Researcher: The starting design is an 83-residue minibinder, and its target is a DUF2147 domain-containing protein from Bacteroidota.

Target: MKKILLTLTACLTFYFAQSQNVFGTWKTKDDETNEEKSHVEIYEAGGKLYGKIVKLLRENPNRLCEKCPGERKNQPVLNMIILVNMIQKDGLWQSGDILDPEKGKWYGCKIWLKEGDPNTLVVRGYLGPFYRTQYWTRVK

Starting design: QEEEEGLTEEEFQENMKIFMKNFKEIYEKYKGKLTFEEILKKELIAALGDGEEAKKWNVDKKAFKKFLKLMKEEKKIMEAADQ

Co-folded model of the target and the binder:
Amino acid sequence: MKKILLTLTACLTFYFAQSQNVFGTWKTKDDETNEEKSHVEIYEAGGKLYGKIVKLLRENPNRLCEKCPGERKNQPVLNMIILVNMIQKDGLWQSGDILDPEKGKWYGCKIWLKEGDPNTLVVRGYLGPFYRTQYWTRVK
Amino acid sequence: QEEEEGLTEEEFQENMKIFMKNFKEIYEKYKGKLTFEEILKKELIAALGDGEEAKKWNVDKKAFKKFLKLMKEEKKIMEAADQ
């Protein structure tokens, strides 16, 4: 019993140390212009990772998601939860989805810290055989 | 160590569920007006963009061959259901 408890505690400590590196607020950029678009706050709820748009830059902060499906349709993009249901597996967060509010489309998603740079988050979106990688930078 | 940097089979199947959900919705809207292939192109443009925006997407070539095979099978299933 004591050995099992110590082993479980060590695993949970390691797990939280790894996951804490992705939590916080991140700047997203326009892929074409490299200009900052938004800030996304990444947080944990119920053992899963989520991301919420907490700031909109260089655009109308009151704009609506006109193309979003379901209950997000015509809702403000500001404060929208766009990254959902991520789980930690194999040293990265995966198995969740990310929404592009301009296209109104969901994509599969994996995120991890760039090797050697804890202030750059790699965000890779997937759809069928297609994938696209973005880099978000930590708000300091 | 087959294509560790590409998609695993599990990942491909999950990504296909997302695509197929959206595709089936648009297919129901345009069947009888557009061909299966025209509807597929319409959904790909909506999700990946067109022109320069579409070029920002990469393709896993192995997964793309599987995608084409699956879409051929789905075409048969979906068109048979229209009868």

How does it sit?

Modeller: It gathers around target residues Tyr126 to Arg132. The binder's Ile18 and Phe19 rest on Leu127, its Leu44, Leu48, Trp57 and Phe64 surround Phe130, and its fourth helix covers Pro129. Binder glutamates form salt bridges with the target's Lys103, Lys105 and Lys110. All structures and binding effects here come from computation, not measurement.

Researcher: What does E5K do in the opening loop, where Glu5 has no stable contact with the target?

Modeller: Computed binding stays about level. The lysine lies against the target's Trp112, apparently to little benefit, so the start remains the working design.

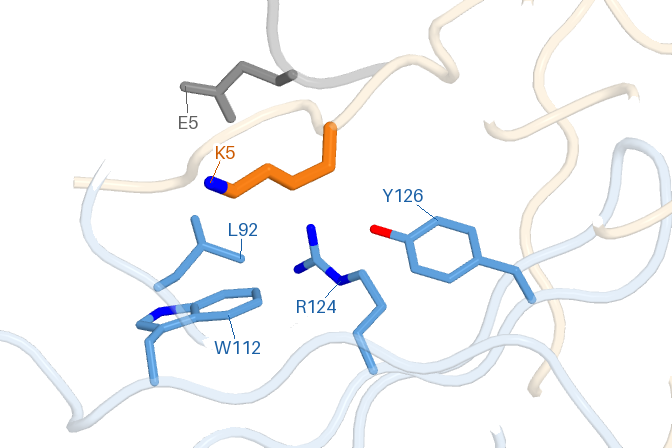
E5K near target Trp112 and Arg124, with the old side chain gray, the new one orange and target residues blue. These views use one predicted model apiece and draw its polar contacts as dashes; a bond that most other predictions lack is treated as absent in the text.

Researcher: In helix 1, Asn22 only grazes the target's Lys105. What about N22Q?

Modeller: It is predicted to bind more tightly and becomes the working design. Gln22 packs against target Lys105 and Trp106 and hydrogen bonds to the Trp106 backbone. The extra methylene probably brings the amide within reach of that strand.

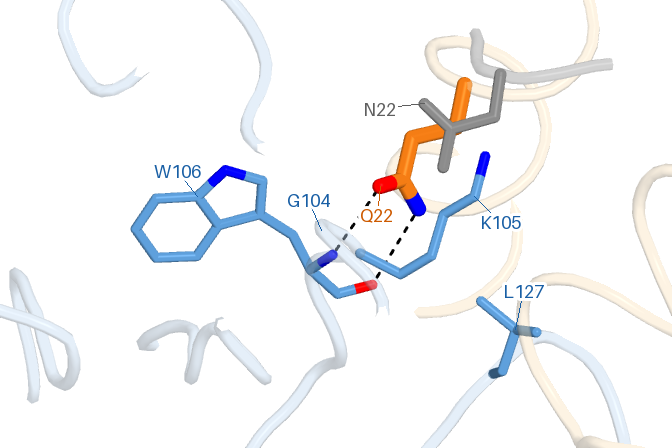
N22Q with target Lys105 and Trp106.

Researcher: And F19H, where the same helix rests on the target's Leu127?

Modeller: The score hardly moves, and Phe19 stays. Histidine also covers Leu127, which suggests a more polar ring can serve here.

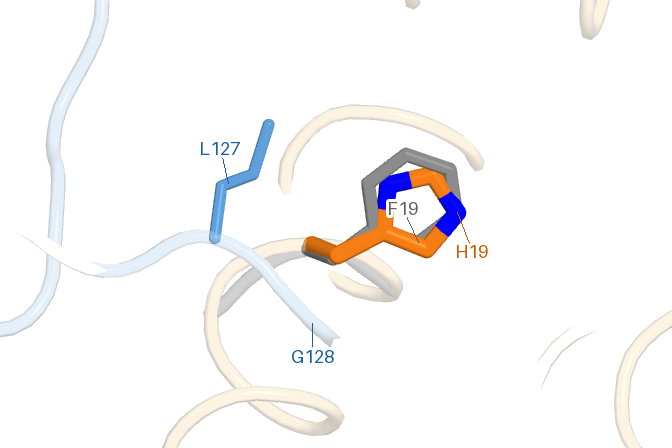
F19H with target Leu127 and Gly128.

Researcher: This round pairs N15G with A63Y. Asn15, in helix 1, lies against target Tyr126 and Gly128, and Ala63, in helix 4, against Pro129.

Modeller: Computed binding goes up, and both mutations join the working design. Gly15 makes a backbone hydrogen bond with target Gly128, while Tyr63 packs on Pro129. The binder's opening loop also shifts, with its Gly6 backbone bonding to target Arg124 and Tyr131. Glycine may let the helix sit closer, and aromatic rings suit proline, but neither mutation can be credited alone.

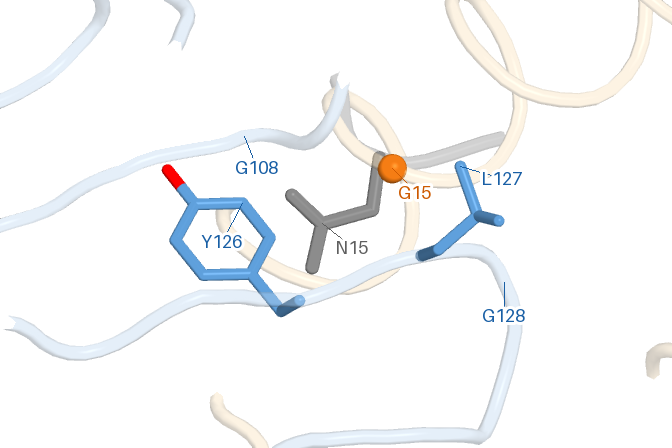
N15G with target Tyr126, Leu127 and Gly128.

Researcher: Glu43, in helix 2, packs against the target's Lys105 and forms a salt bridge with it. How does E43L fare?

Modeller: Predicted binding is much the same, so Glu43 stays. Leucine keeps the packing without the charge, hinting that the salt bridge adds little.

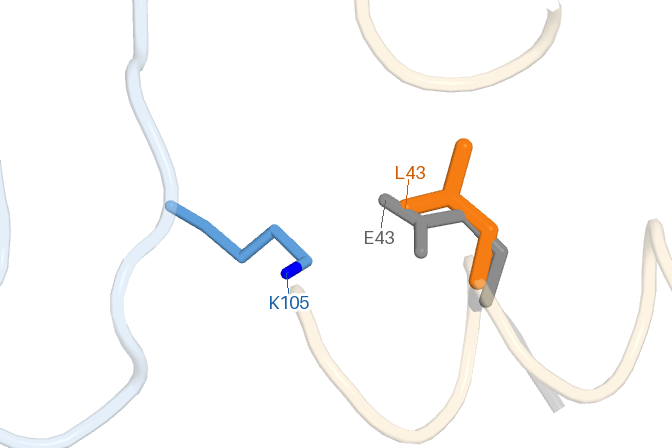
E43L with target Lys105.

Researcher: What about E53L in helix 3, where the glutamate pairs with target Lys103?

Modeller: The two are comparable by the score, and Glu53 is kept. Leucine touches the target's Glu32 instead. Water may already weaken the original charge pair.

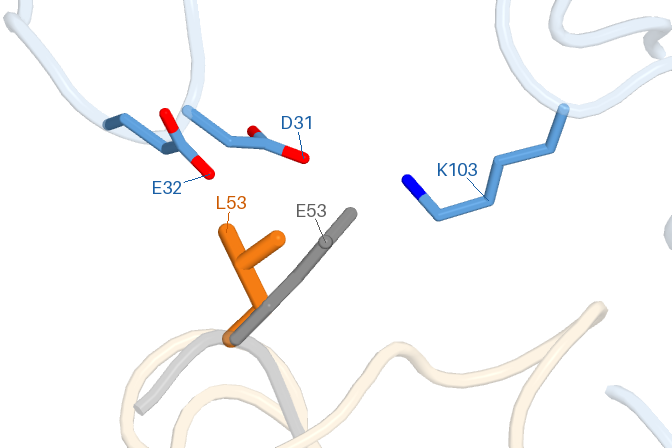
E53L with target Glu32 and Lys103.

Researcher: Val59, in the loop before helix 4, rests on target Phe130. What does V59Y give?

Modeller: No real change in computed binding, so valine remains. Tyrosine meets the same Phe130, and its extra bulk seems to find no further partner.

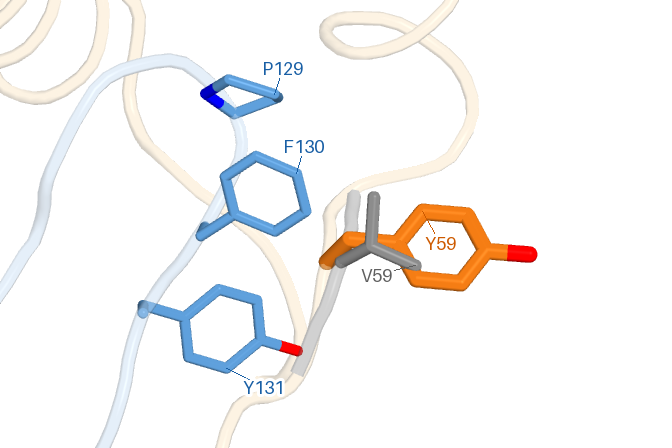
V59Y with target Pro129, Phe130 and Tyr131.

Researcher: Now K56N in helix 3. Lys56 hydrogen bonds to the target's Asp31 backbone and packs on Asp31 and the similarly charged Arg132.

Modeller: It is predicted to bind about as well, and is not adopted. Asparagine only brushes target Asp31, Tyr131 and Arg132. Relief from repulsion may offset the lost contacts.

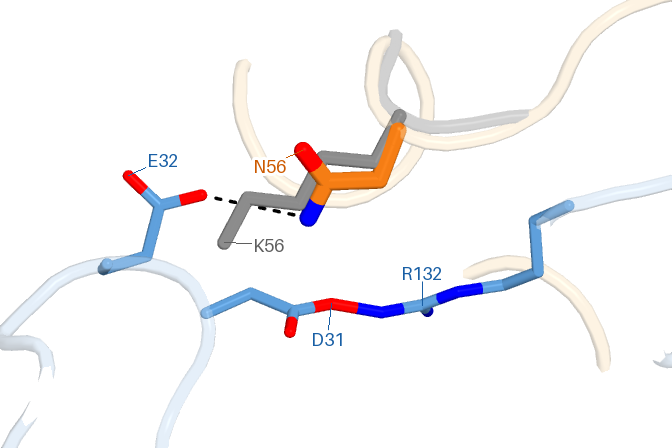
K56N with target Asp31, Glu32 and Arg132.

Researcher: Near the binder's N-terminus, Glu2 just skims target Trp112. What comes of E2D?

Modeller: The score is essentially unchanged. Aspartate makes similarly faint contact, now with target Arg124, probably too faint to matter. Glu2 stays.

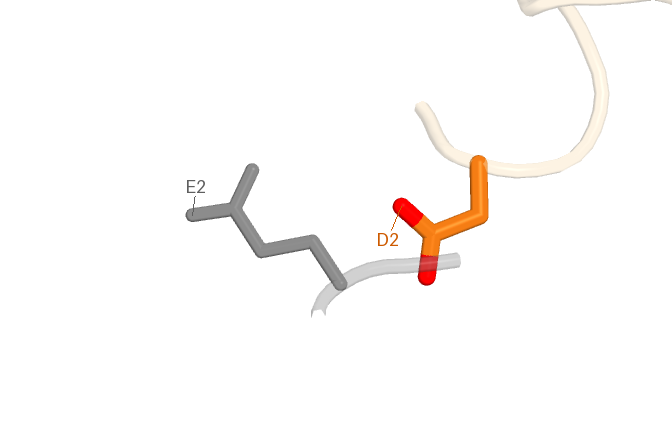
E2D, with the old binder laid onto the new pose and no target residue close enough to draw.

Researcher: And E2V, replacing that same glutamate?

Modeller: Computed binding holds steady, and the working design stands. Valine has no lasting target contact, so this position appears peripheral.

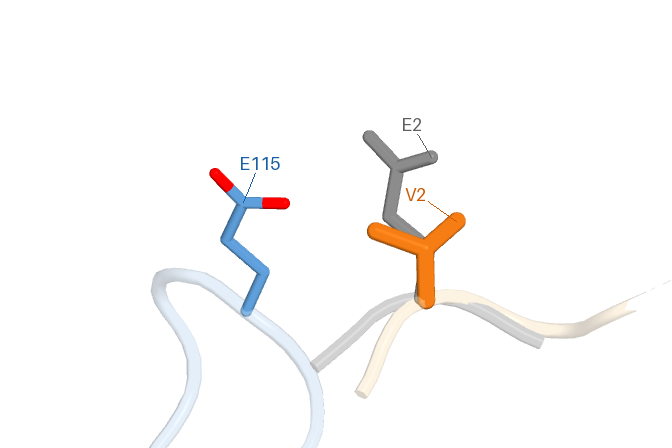
E2V with target Glu115.

Researcher: Further along that loop, Glu4 bonds through its backbone to target Arg124. What about E4V?

Modeller: It ties with the working design by the score and is set aside. Valine keeps the bond, which needs no particular side chain, and adds packing on target Trp112 and Arg124 that seems to count for little.

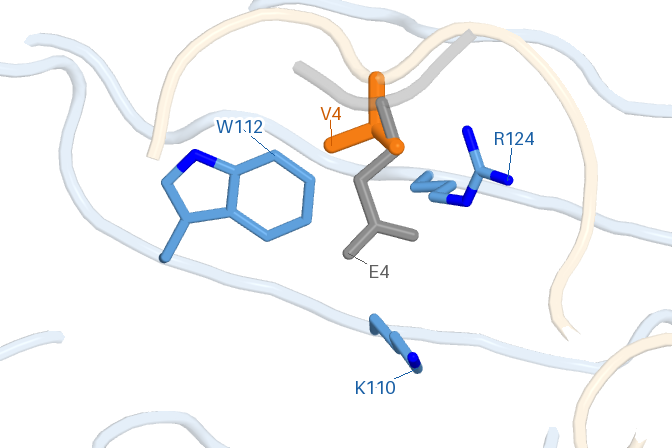
E4V with target Trp112 and Arg124.

Researcher: What if E4L comes with K56L, at the positions facing target Arg124 and Asp31?

Modeller: Predicted binding is about the same, and neither is kept. Leu4 makes the contacts valine did. Leu56 packs on target Asp31 and Arg132, shedding both the hydrogen bond and the repulsion. These largely charged surroundings may offer little reward for hydrophobic groups.

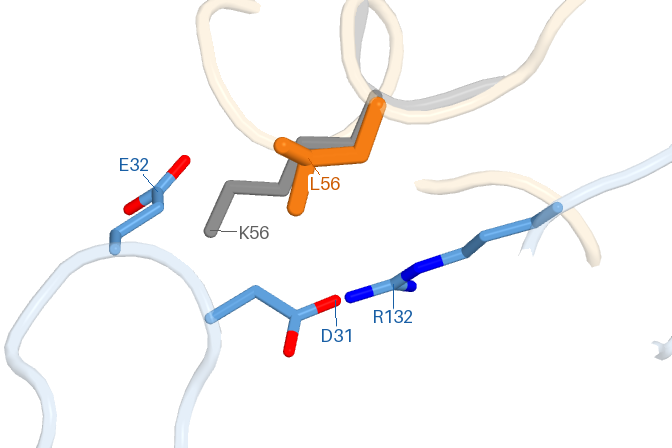
K56L with target Asp31, Glu32 and Arg132.

Researcher: This round combines E3A and Y63L. Glu3, in the opening loop, touches target Thr133, and Tyr63 covers Pro129.

Modeller: Together they leave computed binding level and are not carried forward. Ala3 still reaches Thr133, while Leu63 scarcely meets Pro129. The tyrosine may be dispensable, though the other mutation could mask a loss.

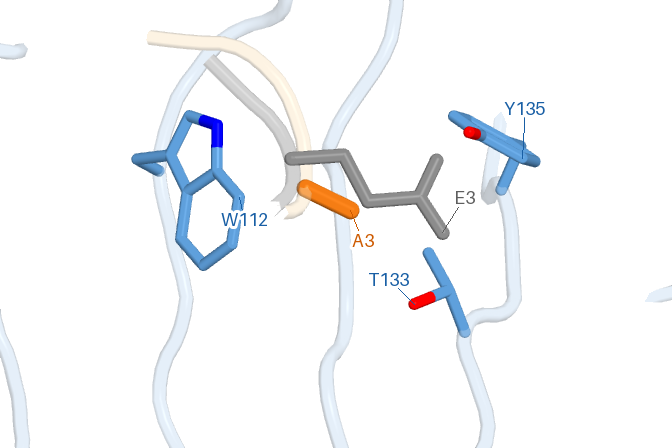
E3A with target Trp112, Thr133 and Tyr135.

Researcher: Gly15 has its backbone hydrogen bond to target Gly128. What happens with G15R?

Modeller: That design is predicted to bind more weakly, so glycine stays. Arginine packs on target Tyr126 and Gly128, but the backbone bond disappears, as do those from the binder's Gly6 to target Arg124 and Tyr131. A long side chain probably crowds this close approach, which fits the earlier gain when Asn15 gave way to glycine.

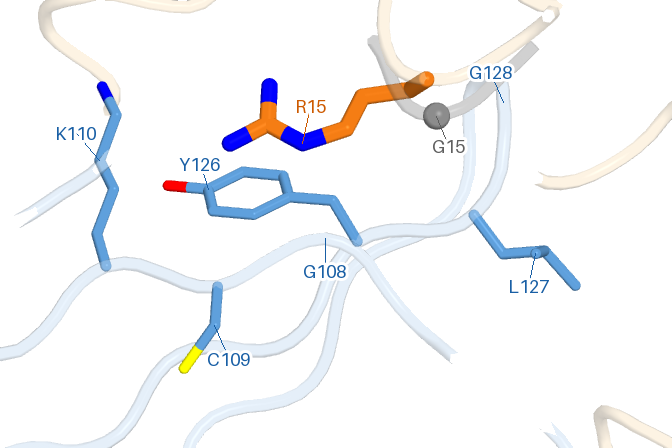
G15R with target Tyr126, Leu127 and Gly128.

Researcher: How about E43Q, at the salt bridge with target Lys105?

Modeller: It is neither superior nor inferior by the score, and Glu43 remains. Glutamine hydrogen bonds to Lys105. As with leucine, the negative charge looks optional.

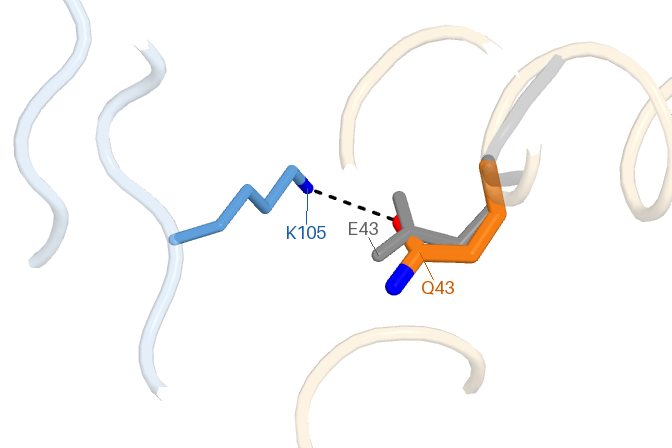
E43Q with target Lys105.

Researcher: Glu25, in helix 1, makes only glancing contact with target Pro69. What does E25Q do?

Modeller: Computed binding barely shifts, and the mutation is dropped. Glutamine's contact is equally marginal, so charge probably matters little here.

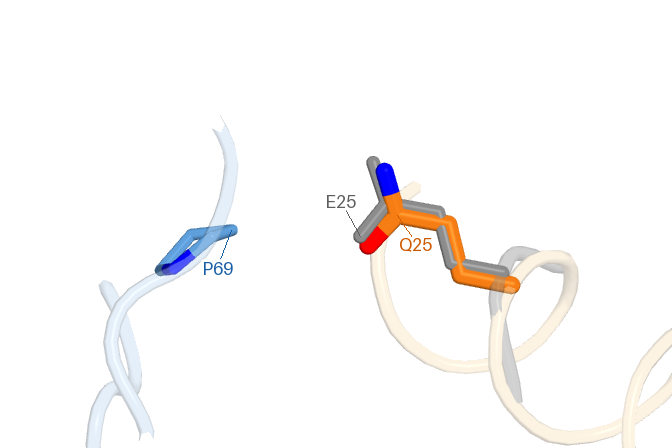
E25Q with target Pro69.

Researcher: And Q1Y? Gln1, at the binder's tip, hydrogen bonds through its backbone to target Trp112.

Modeller: Predicted binding is roughly unchanged, so Gln1 stays. Tyrosine loses that bond and only grazes target Glu115, suggesting the tip is a loose anchor.

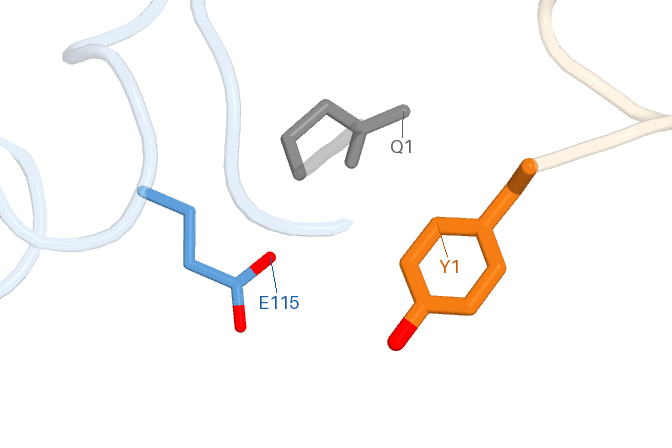
Q1Y with target Glu115, the old binder laid onto the new pose.

Researcher: Which design comes out best overall?

Modeller: The one carrying N15G, N22Q and A63Y. It is far superior to the start by the score, and its interface is predicted with confidence.

Final design: QEEEEGLTEEEFQEGMKIFMKQFKEIYEKYKGKLTFEEILKKELIAALGDGEEAKKWNVDKKYFKKFLKLMKEEKKIMEAADQ

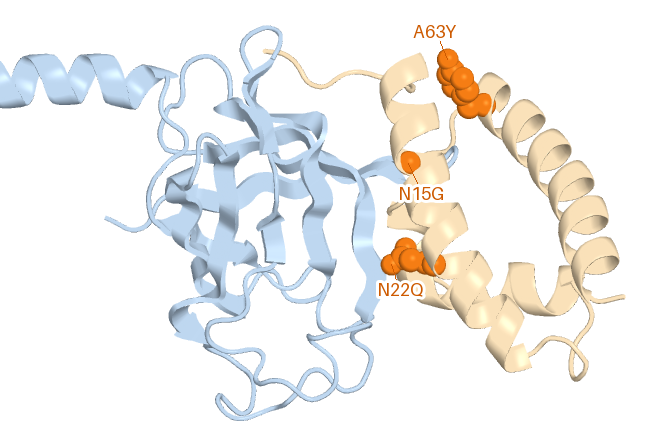
The whole final complex, with the target pale blue, the binder pale orange and side chains that differ from the start as orange spheres.

Researcher: So what does this target want from a binder?

Modeller: The predictions favor a close fit around the target's Leu127, Gly128, Pro129 and Phe130. In the models, hydrophobic binder side chains carry that fit: Phe12, Ile18 and Phe19 from helix 1, Leu44 and Leu48 from helix 2, and Trp57, Val59, Phe64 and Phe67 beyond. Most were never varied, so their importance is inferred from contacts. Backbone hydrogen bonds from binder Asn58 and Asp60 to target Tyr131 and Pro129 secure the same stretch.

At binder position 22, the predictions favor glutamine, long enough to reach the target's Trp106 backbone. At 15 they favor glycine, which arrived alongside a tyrosine at 63 whose own contribution is uncertain. Changing the charges at 43, 53 and 56, or adding hydrophobic groups to the opening loop, brings no computed gain. The thing to avoid is a bulky side chain such as arginine at 15, where the helix passes close to the target's Gly128.